# A nanobody against a GntR family transcriptional regulator

The starting design, a 113-residue nanobody, sat against a β-strand of its target, a GntR family transcriptional regulator from Pseudomonadota. All structures and outcomes here were computed, and none was checked by experiment.

Target: MTAGIALQGSGIHAAPAPASLPQLDGNARLGELLPRDRKPLYAQFAHMLRRAITEGRLEAGAALPPERDLAAEYGVSRITIRKAIAELAEDGLLTRKQGAGTTVTRRIEQNFSRISSFSEEMTARGQLPSSAWILRAAGAVTPVEAMQLNLSPGAPVMRFHRVRIADDAPMAIEFSTVPSYCLSGIDDVSESLYAALALTGHRPVRALQRLRAVPFTGSQARLLRVEAGTPGLLIERCGFLRDGRPVEYTQSYYRGDTYDFVAELTDL

Starting nanobody: QVQLQESGGGLVQPGGSLRLSCAASGTDLRKNLVGWYRQAPGKERELVASILLEWVIEYAESVEGRFTISRDNVKNTLYLQMNSLKPEDTAMYYCRDNYNQSWGQGTQVTVSS

Numbering runs sequentially along each chain, without an antibody scheme. In CDR1, K31 and L33 paired backbone to backbone with target W133. In CDR2, L52, L53, W55 and V56 covered target A132, I165, P170, L223 and R225, while E58 formed a salt bridge with target R222. CDR3, from N98 to Q101, followed the target strand from W133 to A137.

## L52N

The modelled interface deteriorated sharply with L52N. The CDR2 leucine had rested on target A132, and the mutant could not be placed reliably. A polar amide was probably costly to bury there.

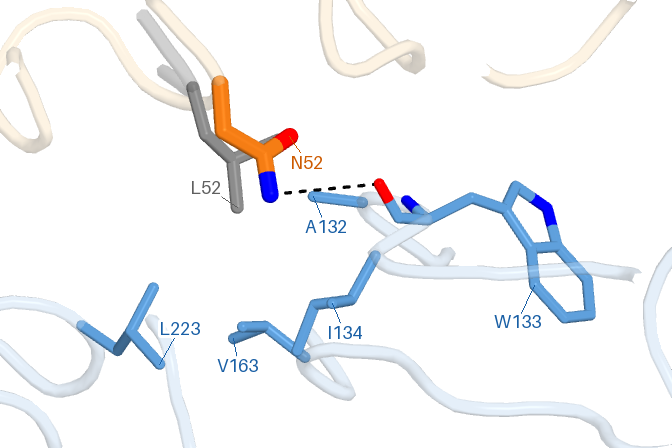
L52N beside target A132, I134 and L223, with the old side chain gray, the new one orange and target residues blue. Each close-up shows one of several predicted models, with close polar atoms joined by dashes; only those that persist from model to model count as bonds in the text.

## L53N

L53N was predicted to diminish binding greatly. This leucine had lain against target A132 and I165, which offer no side-chain partner for an amide. That mismatch may explain why no convincing complex emerged.

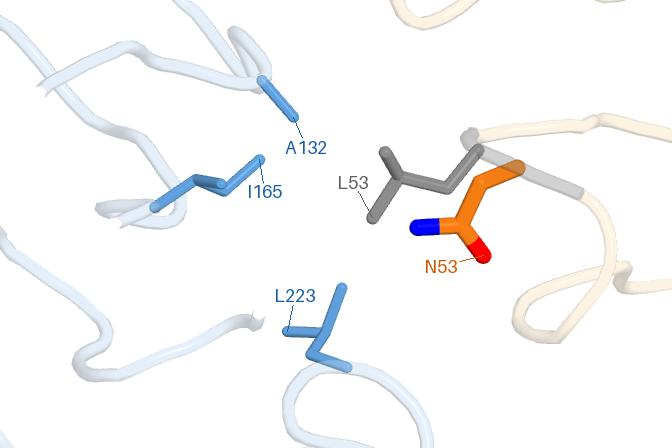
L53N laid onto the earlier design's pose, near target A132, I165 and L223.

## K31R

K31R improved the modelled interface and became the incumbent. Lysine had contributed only a backbone hydrogen bond to target W133. Arginine kept it, leaned on target S131 and formed a salt bridge with target D168, plausibly thanks to its longer reach and broad guanidinium group. Binder I57 and Y99 also gained backbone hydrogen bonds to target R222 and R136, respectively.

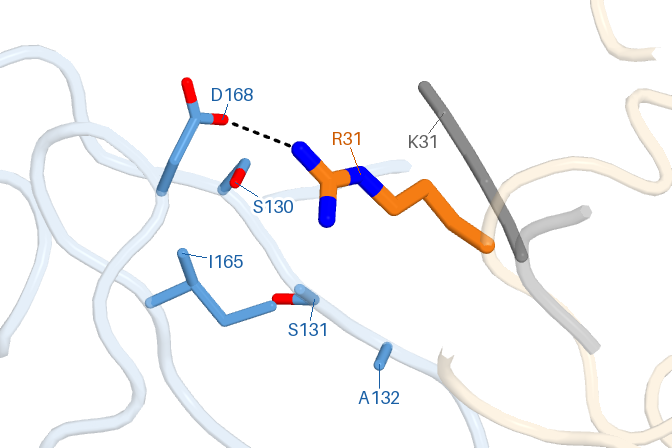
K31R with target S130, S131, A132, I165 and D168.

## W55Y

Predicted binding was essentially unchanged by W55Y, so tryptophan stayed. In CDR2, tyrosine preserved the contact with target R225 and the hydrogen bond to the L223 backbone, but gave up P170 and the R222 backbone. Binder L53 picked up target I165, while the R31 contact with target S131 and the I57 bond lapsed. The smaller aromatic ring apparently sufficed.

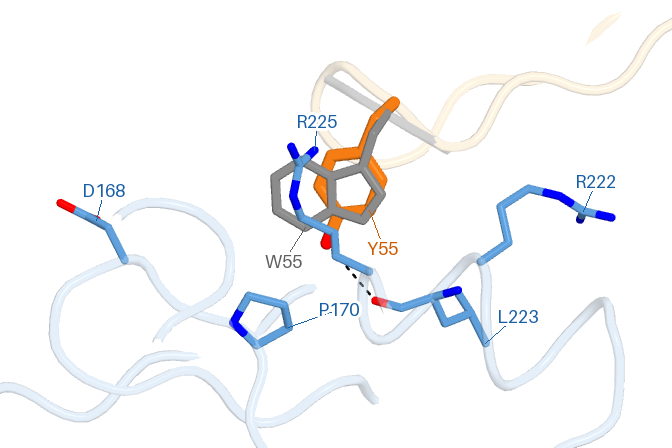
W55Y among target P170, R222, L223 and R225.

## D28T

D28T was predicted to boost binding and was carried forward alongside K31R. Neither residue at this CDR1 position touched the target consistently. Nearby, R31 gained a hydrogen bond to target S130 and contact with I165, and binder L52 reached target W133. Removing the charge may have let the loop settle differently, though that is an inference.

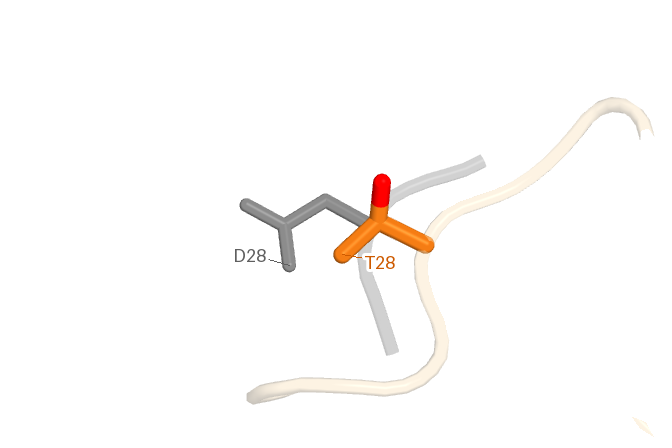
D28T, with no target residue close enough to be drawn.

## L52F

With L52F, the modelled interface deteriorated severely. Phenylalanine retained leucine's contacts with target A132 and W133 and added I134, V163 and L223. Those additions do not explain the loss, although a rigid ring may have fitted the hydrophobic patch awkwardly.

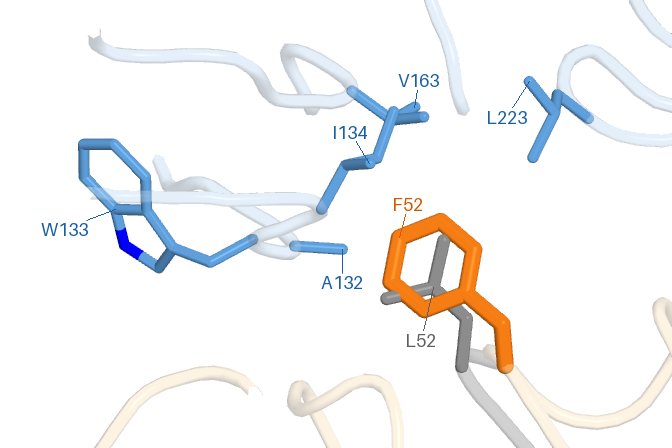
L52F with target A132, W133, I134, V163 and L223.

## L33A

Predicted binding fell steeply with L33A, which left no dependable binding geometry. The incumbent's only steady contact at this CDR1 position was a backbone hydrogen bond to target W133, which alanine could in principle make. Leucine had touched target I134 in the starting design, so its bulk may have supported the pairing.

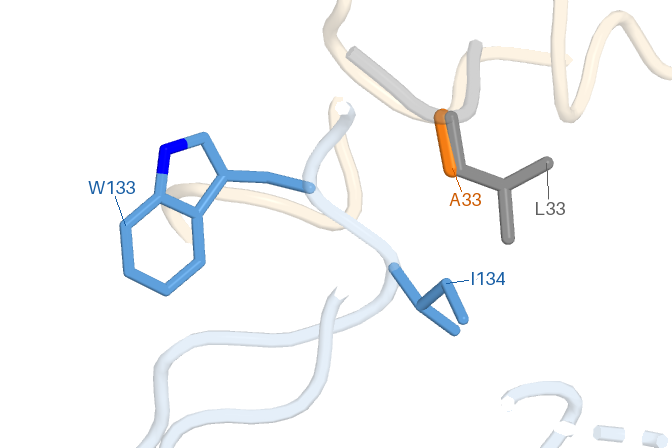
L33A beside target W133 and I134.

## N32S

N32S left the modelled interface much as it was and was not adopted. Both small polar residues merely grazed target W133, and binder L52 lost its contact with that tryptophan. This CDR1 side chain seemed to contribute little directly.

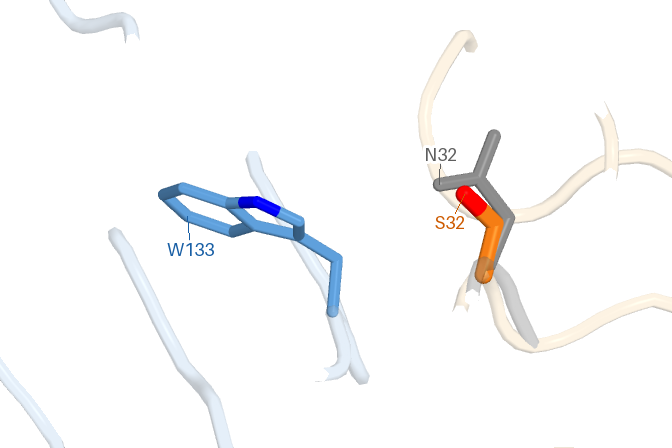
N32S next to target W133.

## L53W

L53W was predicted to diminish binding heavily. Tryptophan touched target I165 as well as leucine's partner A132, and CDR3 gained contacts with target L135 and R136. However, binder R31 lost target A132, I165 and its D168 salt bridge. The indole probably crowded the arginine. Together with L53N, this suggested a need for a moderately sized hydrophobic residue.

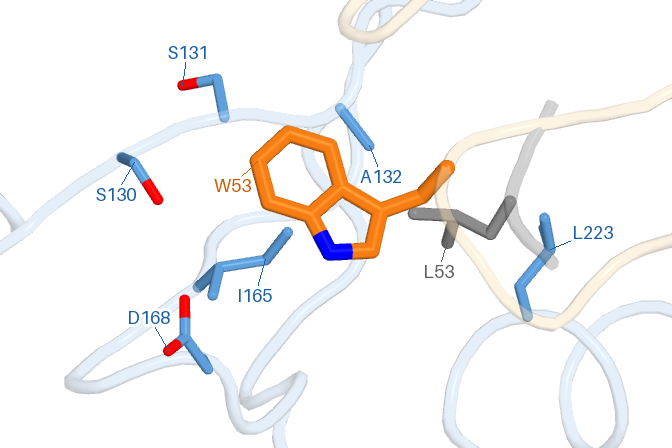
L53W near target S131, A132, I165 and D168.

## L52A

The modelled interface deteriorated drastically with L52A. Leucine's contacts with target A132 and W133 gave way to an unresolved placement. A methyl group was presumably too small to fill the space.

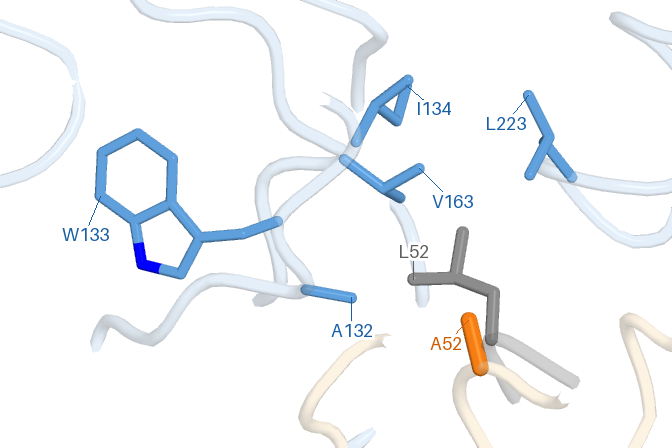
L52A facing target A132, W133, I134, V163 and L223.

## L52S

L52S brought a large drop in predicted binding, with no trustworthy pose. Serine is both short and polar, so it was probably a poor substitute for leucine against target A132 and W133.

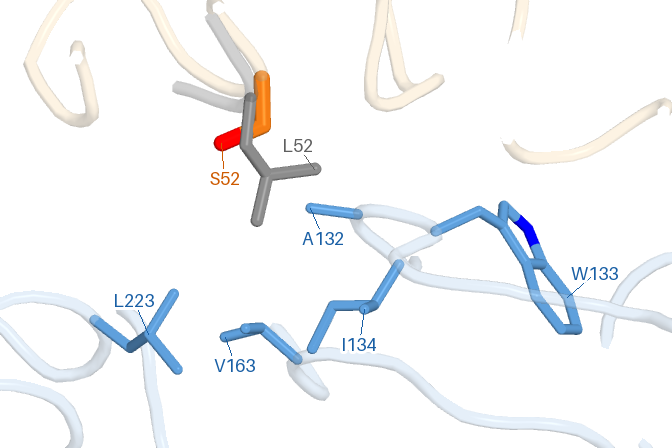
L52S laid onto the earlier design's pose, near target A132, W133 and L223.

## L52M

L52M was predicted to diminish binding substantially. Methionine kept target A132 and exchanged W133 for I134, V163 and L223, while binder W55 lost its hydrogen bond to the L223 backbone. Hydrophobicity alone seemed insufficient. Since polar, small, aromatic and flexible replacements all fared badly, leucine's branched shape probably mattered too.

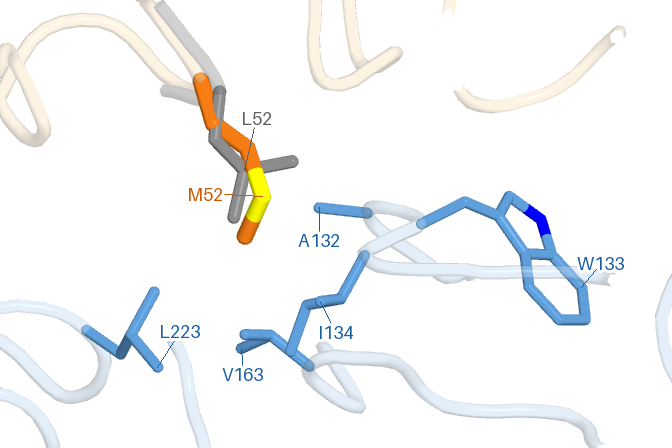
L52M with target A132, W133, I134, V163 and L223.

## E58R

Under E58R, the modelled interface deteriorated markedly. The CDR2 glutamate had paired with target R222, whereas arginine found no lasting partner, plausibly because like charges repelled. Binder R31 also lost target A132 and I165, and L52 slipped off target W133.

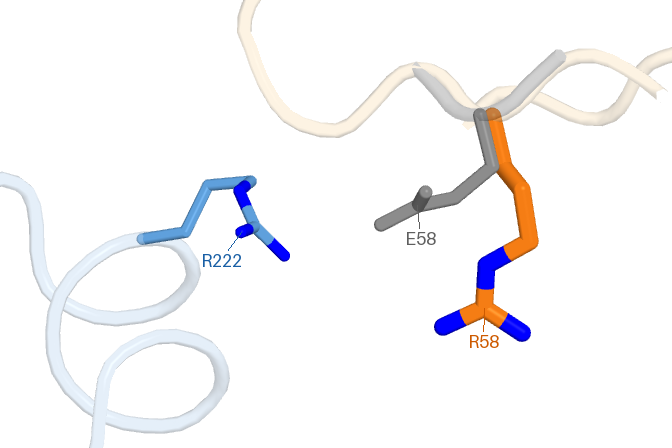
E58R opposite target R222.

## N100Q

N100Q diminished predicted binding. In CDR3, asparagine had hydrogen-bonded to target R136, but glutamine only brushed target D187. Binder Y99 gained a hydrogen bond to D187 while losing its contact with target W133 and its backbone bond to R136. The extra methylene may have pulled the loop out of alignment.

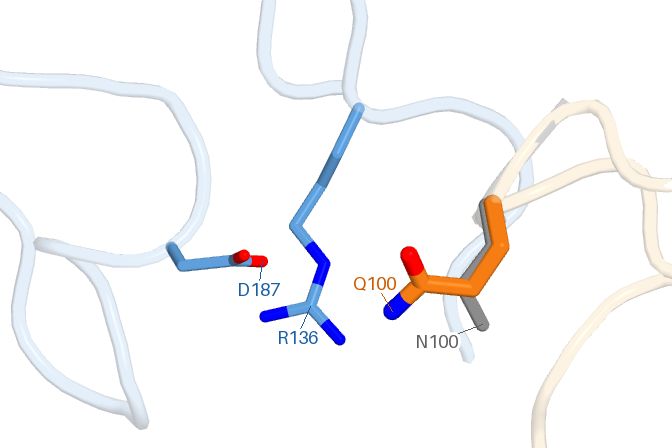
N100Q with target R136 and D187.

## L33M

The modelled interface held about level with L33M, and the incumbent kept leucine. Methionine maintained the backbone bond to target W133 and added contact with I134. Set beside L33A, this suggested that position 33 needed nonpolar bulk but tolerated a change of shape.

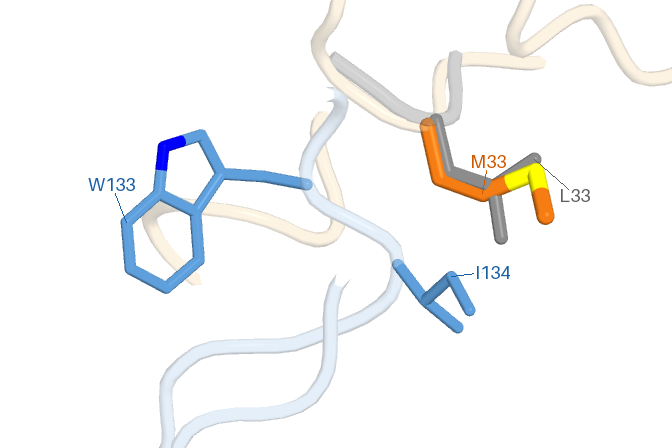
L33M against target W133 and I134.

## Y99S

Y99S improved the modelled interface and became the incumbent. The CDR3 tyrosine had lain against target W133 and R136 and hydrogen-bonded to the latter. Serine kept the W133 contact, hydrogen-bonded to that residue's backbone and paired backbone to backbone with R136. Binder Q101 gained target L135, although R31 lost target I165 and L52 lost target W133. The small side chain probably let CDR3 lie closer along the strand.

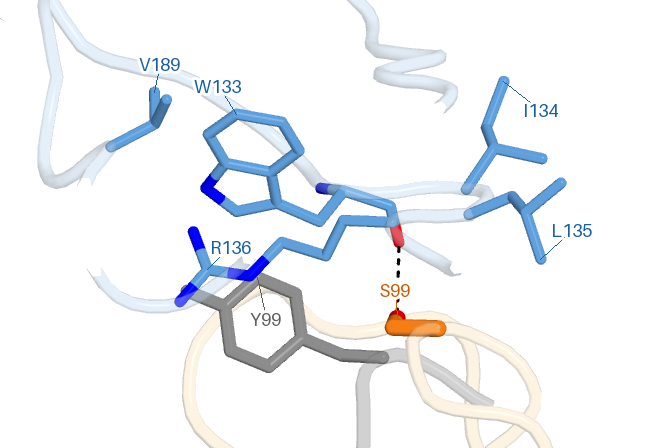
Y99S alongside target W133, I134, L135 and R136.

## The final design: D28T+K31R+Y99S

The best design combined these three swaps. Its interface was modelled with confidence, and its predicted binding was far better than that of the starting nanobody.

Final nanobody: QVQLQESGGGLVQPGGSLRLSCAASGTTLRRNLVGWYRQAPGKERELVASILLEWVIEYAESVEGRFTISRDNVKNTLYLQMNSLKPEDTAMYYCRDNSNQSWGQGTQVTVSS

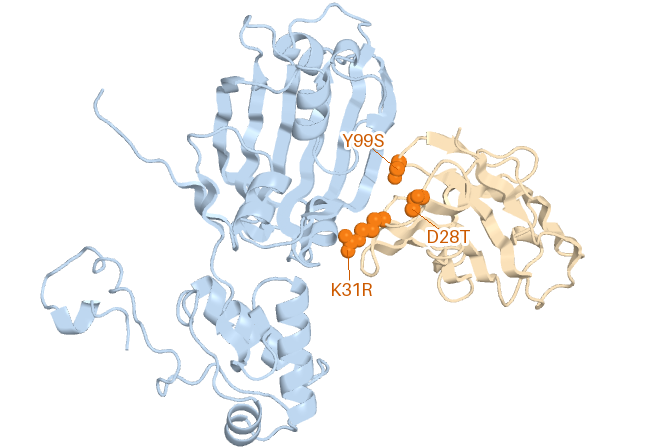
The final complex, with the target pale blue, the binder pale orange and the side chains changed from the start as orange spheres.

## What this target wants

The predictions favored a binder that read the backbone of the target strand from W133 to R136, using R31, L33, N98 and S99. They preferred arginine at binder position 31 to reach target D168, a substantial nonpolar residue at 33, serine over tyrosine at 99 and asparagine over glutamine at 100. Away from direct contact, threonine did better than aspartate at 28.

In CDR2, the models favored leucines at 52 and 53 over target A132, and glutamate at 58 opposite target R222. Position 55 accepted either tryptophan or tyrosine, and position 32 in CDR1 took asparagine or serine.

The predictions argued against polar or oversized residues at 52 and 53, methionine at 52, alanine at 33 or 52, and a positive charge at 58. Touching more of the target was no guarantee of better predicted binding, and close fit appeared to count for more than bulk.